Biochemist: The target is the late competence development protein ComFB from Marinospirillum.

Target sequence: MVTENVHNYYETELKSLINTDPRLRGKSSDYVEDVICLTLNQLPSFYVRFDVDATAYMAEDDIISIQDRLKAALGEAIKQVDAYPHEPD

Starting minibinder: SLNMAEKVEKVKKIVKRVMRKLRKKVKGKDADRLERLIELLMLFFLRHGKDLSPEQAQRLRNKVREIMKKYGISEKDVEEALDELFGGTQKIIQ

Backbone model:
């Protein structure tokens, strides 16, 4: 069976962005997970098998626009979580 | 983690050092766009480099080469930049 490498390209890129974003430094795992969900739900599906092959064949405009869309979606997600924090159960 | 953030900053420094040389030939918005593209691709290499086959690594290197050539950079300068970018980043991955 298949532990296939089919995954969402945006998820991989978001993990990298979050690891270096100072706005998420020191935040709880609940906060970060809420931000991740809200970010990814703003983005279209982009399923790939091999991230490097997808990137190598992208047009230059797509390489840039993917990062711009991701950063914008992350900013909106942070704004939303800050405005409407989840309450613990 | 702190280790990945430190590696990211080291890669960004390599990119800036290479771009200081290339900005002698590529100006303004074109140089800014080139730097963004190189940085994005080199950070991508940083994250995936341990898992790349030699063929995949070569395809990524070829992508960066093609981009630089589109900006009018000579073959000699392109190959020097590639050696510094990929050689320097590989040391960080290891």
């Amino acid at each position: 069976m298949v532990t296939e490498n089919v995954h969402n390209y945006y998820e991989t890129e978001l993990k990298s962005l979050i690891n270096t974003d100072p706005r998420l430094r020191g935040k709880s795992s609940d906060y970060v997970e809420d931000v991740i969900c809200l970010t990814l739900n703003q983005l279209p599906s982009f399923y790939v098998r091999f991230d490097v092959d997808a990137t190598a064949y992208m047009a230059e405009d797509d390489i840039i626009s993917i990062q711009d869309r991701l950063k914008a979606a992350l900013g909106e997600a942070i704004k939303q979580v800050d405005a409407y924090p989840h309450e613990p159960d | 983690s702190l280790n990945m953030a430190e590696k990211v900053e080291k890669v960004k420094k390599i990119v800036k050092r290479v771009m200081r040389k290339l900005r002698k030939k590529v100006k303004g918005k074109d140089a800014d766009r080139l730097e963004r593209l190189i940085e994005l691709l080199m950070l991508f290499f940083l994250r995936h480099g341990k898992d790349l086959s030699p063929e995949q690594a070569q395809r990524l290197r070829n992508k960066v080469r093609e981009i630089m050539k589109k900006y009018g950079i000579s073959e000699k300068d392109v190959e020097e930049a590639l050696d510094e970018l990929f050689g320097g980043t590989q040391k960080i991955i290891q």

Structural biologist: Every structure and binding outcome here is a computed prediction, not a measurement.

Biochemist: The first round makes the binder replacements F44H and R47N. F44 rests on target D51, V52 and T55, while R47 salt-bridges target E13 and hydrogen-bonds to S16. Would this hurt the binder's grip?

Structural biologist: No, predicted binding improves, and both replacements carry forward. H44 keeps those neighbors, reaches target Y9, and hydrogen-bonds to E13, T55 and the D51 backbone. N47 retains only the bond to target S16. Histidine may suit this polar patch, though either replacement could be responsible.

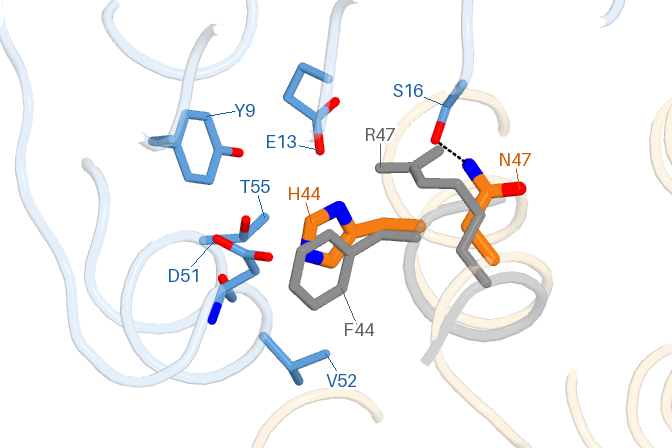
F44H and R47N, old side chains gray and new orange, with target residues including E13, S16 and T55 in blue. Throughout, dashed lines are the polar contacts of just the one model drawn; a bond that most other predictions lack is treated as absent in the text.

Biochemist: Binder L40 lies against target I63 and Q67, and L41 grazes target T55 and I63. True or false: L40T with L41F changes binding very little from the best design so far.

Structural biologist: False; modeled binding deteriorates. T40 hydrogen-bonds to target Q67 but leaves I63, which F41 now contacts. Binder H44 also loses its bond to target T55. A small polar residue may be a poor substitute for leucine's packing.

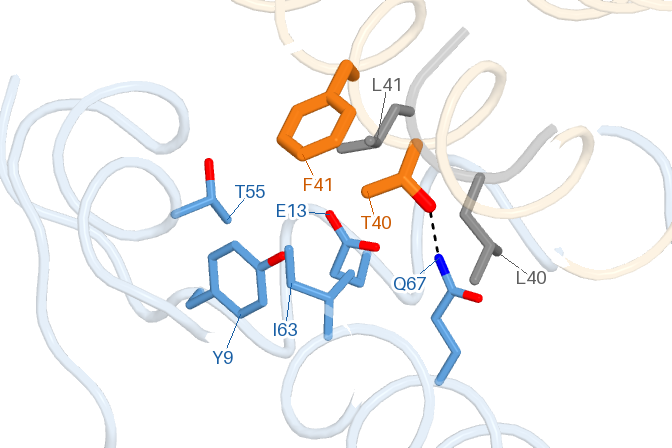
L40T and L41F with target T55, I63 and Q67.

Biochemist: Binder L37 nestles among target E60, I63 and I64, while R59 pairs with target D53 and touches Y57. Explain what L37M with R59Y does.

Structural biologist: It greatly impairs predicted binding. No reliable bound arrangement emerges, so new contacts are unknown. Losing leucine's fit or arginine's charge could be responsible.

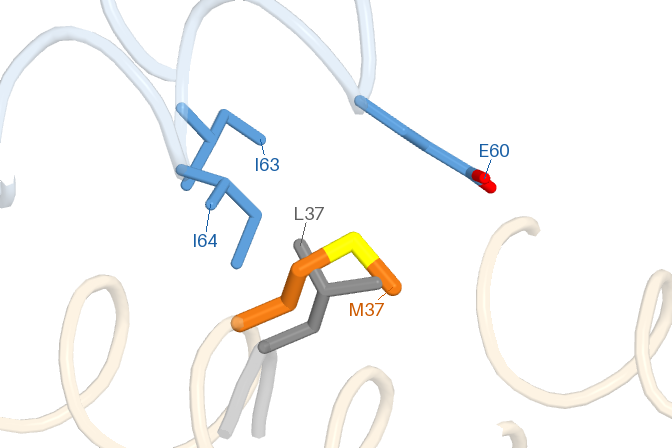
L37M with target E60, I63 and I64.

Biochemist: Binder L41 only brushes the target, and N47 hydrogen-bonds to target S16. Is L41V with N47R enhancing, neutral or detrimental?

Structural biologist: Detrimental, in the prediction. V41 skims target I63, and R47 regains the salt bridge to target E13 while keeping S16. These contacts do not explain the decline.

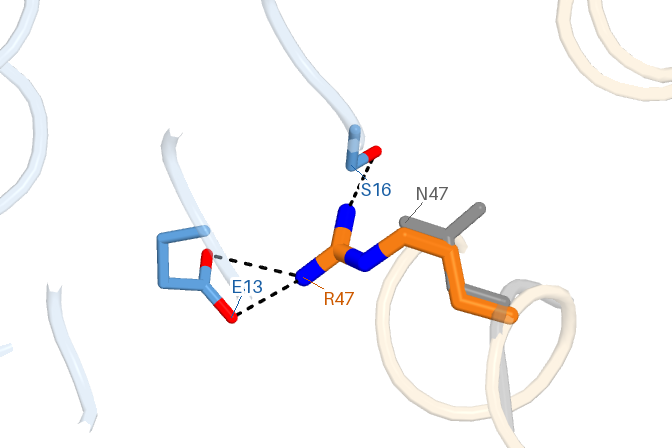
N47R with target E13 and S16.

Biochemist: Next come L37F and K63F. Binder L37 sits against target E60, I63 and I64, and K63 hydrogen-bonds to the backbone of target A56 and M58. Does this variant lose affinity?

Structural biologist: Yes, a large loss is expected, with no dependable placement of the binder. Phenylalanine's side chain cannot donate lysine's hydrogen bonds, and it may be too bulky at 37.

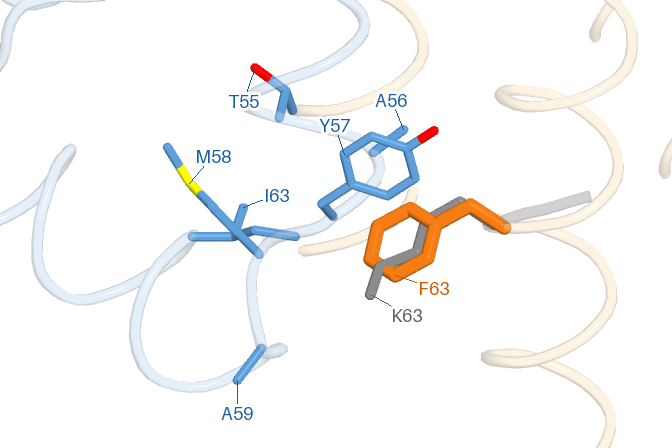
K63F, overlaid on the earlier design's pose, with target A56 and M58.

Biochemist: Binder R36 salt-bridges target D68, close to the target's like-charged K71, and N47 bonds to target S16. Which direction does binding move with R36I and N47I?

Structural biologist: Downward, as modeled. I36 makes no lasting contact, and I47 merely leans on target S16. Losing both polar interactions probably outweighs any relief from charge repulsion.

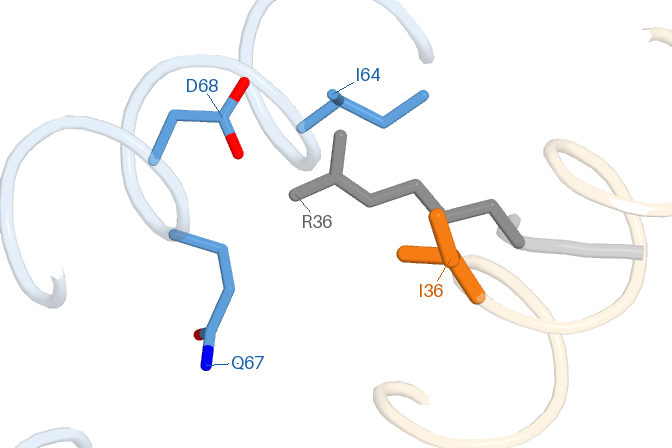
R36I with target I64, Q67 and D68.

Biochemist: Binder R33 pairs with target E60 and D61 and touches I64; R59 pairs with target D53 and touches Y57. Would R33K with R59K weaken the grip?

Structural biologist: No, it is predicted to strengthen it, and this becomes the best design so far. K33 keeps target D61 and I64, and K59 keeps target D53. Lysine preserves the positive charge these acids favor, but the contacts alone do not account for the gain.

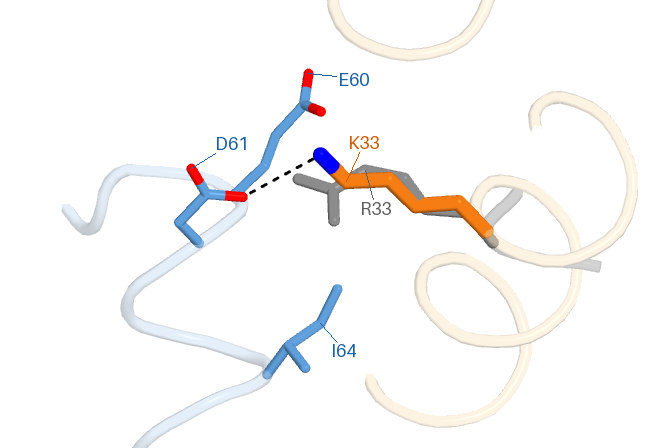
R33K with target E60, D61 and I64.

Biochemist: Binder L40 now covers target I63, I64 and Q67, while K63 holds the target backbone. True or false: L40V with K63L makes little difference.

Structural biologist: False; computed binding deteriorates sharply. V40 no longer reaches target I64, L63 trades the backbone bonds for contact with target T55, and binder H44 loses T55. Shorter reach at 40 and the missing amino group at 63 are both plausible causes.

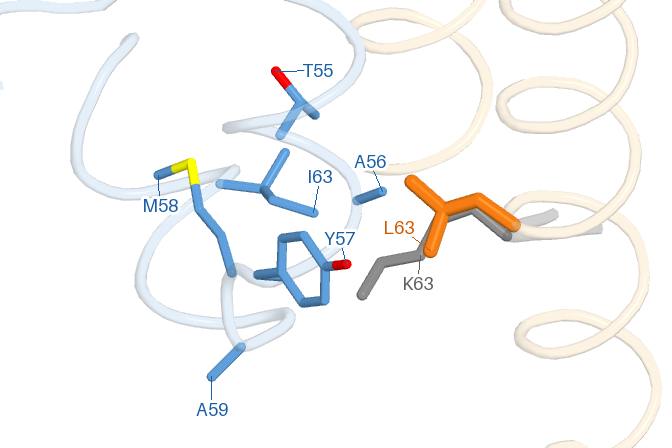
K63L with target T55, A56 and M58.

Biochemist: Binder A5 scarcely meets target T20, while K33 engages target D61 and I64. What does A5Q with K33G do to binding?

Structural biologist: It severely impairs modeled binding. Q5 finds no stable partner, and G33 instead bonds through its backbone to target Q67. Glycine gives up the salt bridge and packing, and may also loosen the binder's second helix.

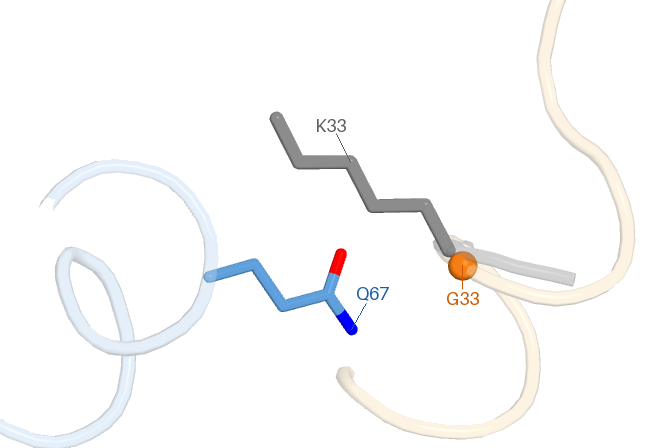
K33G with target Q67, the old binder overlaid on the new pose.

Biochemist: Consider K33I with K63F, replacing the binder lysines that engage target D61 and the A56 and M58 backbone. How would you classify the effect on affinity?

Structural biologist: Strongly detrimental, by prediction. The binder has no trustworthy docked position, but neither hydrophobic side chain could reproduce those polar interactions, which may explain the loss.

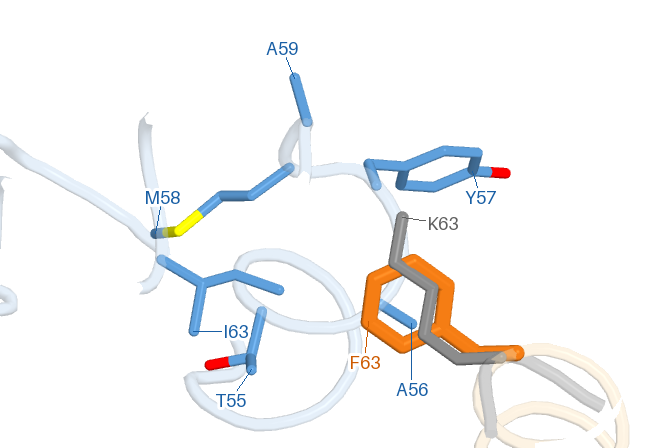
K63F, superimposed on the earlier design's pose, with target A56, Y57 and M58.

Biochemist: Binder K33 pairs with target D61, and L37 contacts target E60, I63 and I64. Does K33N with L37K cost affinity?

Structural biologist: Yes, predicted affinity falls steeply. N33 has no persistent contact, while K37 salt-bridges target E60 and D61 and keeps I64 but loses I63. The new charge pairs apparently cannot make up for what the two old residues supply.

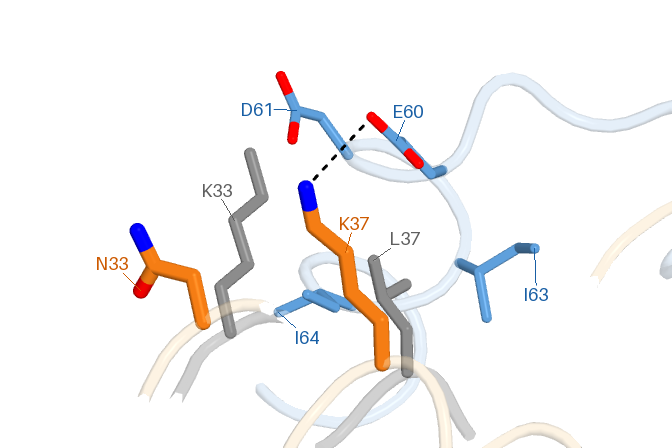
L37K and K33N with target E60, D61, I63 and I64.

Biochemist: Binder V8 lightly brushes target T20, and L60 rests on target V52. Which way does binding go with V8T and L60W?

Structural biologist: Far downward, in the model. T8 settles against target T20, and W60 spans target D51 and V52. Other contacts appear too, but binder L40 loses target I64, and H44 its bond to target E13. The large indole ring may shift the binder off a better fit.

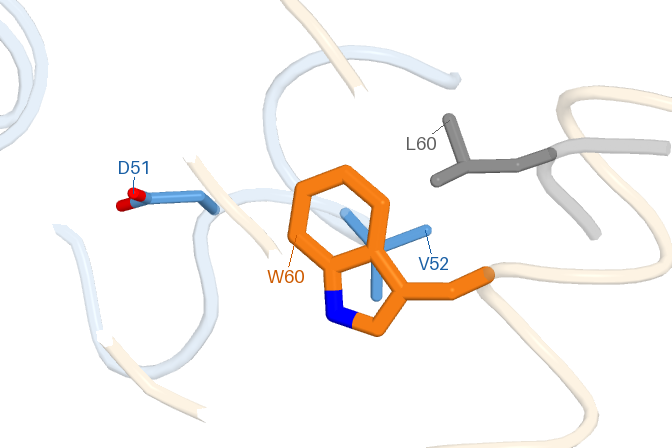
L60W with target D51 and V52.

Biochemist: Binder L52, in a loop, touches target V52, and K59 salt-bridges target D53. Would L52V with K59L hurt the grip?

Structural biologist: No, binding is expected to hold about steady, and the best design so far stays unchanged. The new valine hardly reaches target V52, while L59 lies against target Y57. Binder Q56 gains contact with target V52 and a hydrogen bond to D53, perhaps offsetting the lost salt bridge.

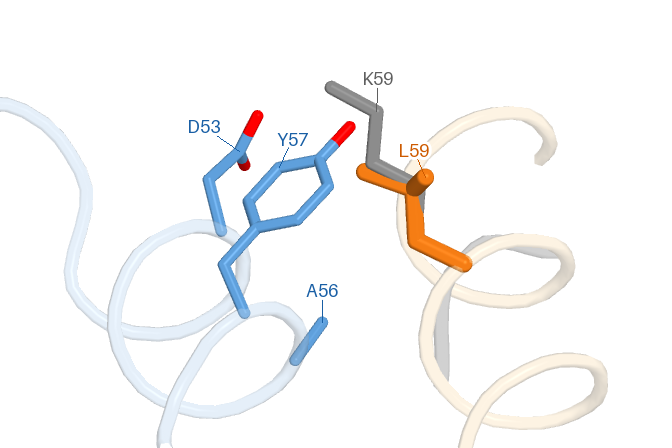
K59L with target D53, A56 and Y57.

Biochemist: Binder H44 hydrogen-bonds to target E13 and T55 and touches D51 and V52, while Y71 just grazes target E60. True or false: H44F with Y71R changes binding very little.

Structural biologist: False; predicted binding improves, and both are kept. F44 contacts the same residues without hydrogen bonds. R71 salt-bridges target E60, as binder K33 now does too. Added charge pairing may drive the gain, though it is not isolated, and histidine's bonds appear dispensable.

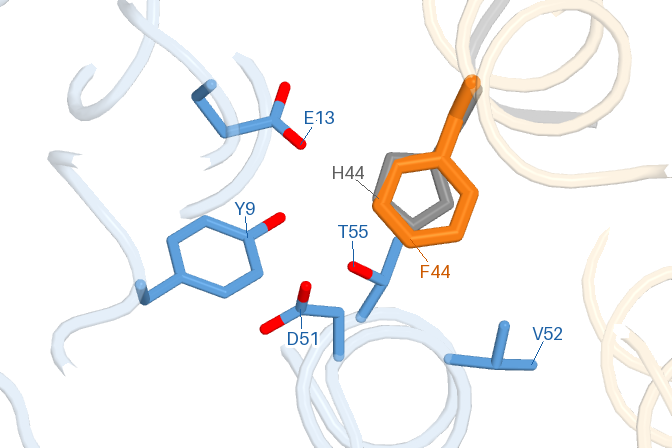
H44F with target E13, D51, V52 and T55.

Biochemist: Binder R36 pairs with target D68 and touches I64, while L37 lies on target E60, I63 and I64. Explain the effect of R36M with L37K.

Structural biologist: It badly impairs computed binding, leaving no credible pose to inspect. Removing a salt bridge while placing a charge beside the target's isoleucines is a plausible cause.

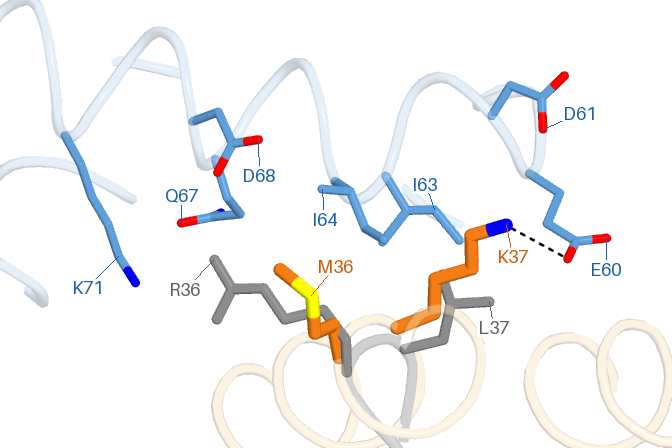
L37K and R36M with target E60, I63, I64 and D68.

Biochemist: Binder Q56 touches target V52, and K63 bonds to the backbone of target A56 and M58. Classify Q56E with K63R: enhancing, neutral or detrimental?

Structural biologist: Detrimental, as predicted. E56 keeps target V52 and R63 adds a backbone bond to target T55, but binder F44 loses target E13 and binder L52 loses target V52. Arginine may crowd the site, or glutamate may be repelled by target D51 and D53.

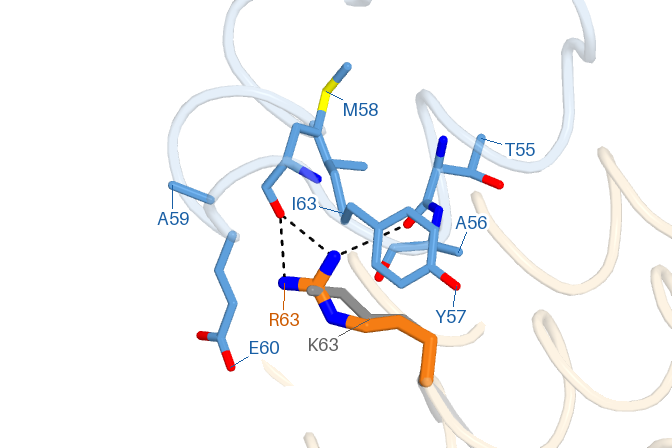
K63R with target T55, A56 and M58.

Biochemist: Which design comes out best overall?

Structural biologist: The one carrying R33K, R47N, R59K and Y71R, with phenylalanine restored at 44. It is predicted to bind far better than the start, with a confidently modeled interface.

Final sequence: SLNMAEKVEKVKKIVKRVMRKLRKKVKGKDADKLERLIELLMLFFLNHGKDLSPEQAQKLRNKVREIMKKRGISEKDVEEALDELFGGTQKIIQ

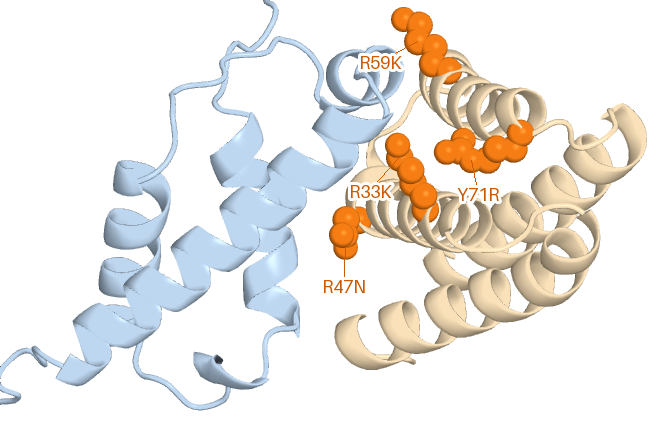
The final complex, target pale blue and binder pale orange, with side chains that differ from the start as orange spheres.

Biochemist: What does this target want from a binder?

Structural biologist: The predictions favor a hydrophobic core on the binder's second helix: L37 and L40 against target I63 and I64, and a ring at 44, phenylalanine or histidine, over target D51, V52 and T55. Around that core they favor positive charges, with binder K33, K70 and R71 at target E60, K33 also at D61, and R36 at D68. Binder K63 supplies hydrogen bonds to the target backbone, and the small polar N47 suits target S16. Binder K59 pairs with target D53, though that charge seems more negotiable.

Replacements come in pairs, so individual preferences remain inferences. Still, the predictions argue against replacing binder L37 or K63, shortening L40, removing the charge at 33 or 36, or putting tryptophan at 60. They favor preserving the existing fit over adding contacts at its expense.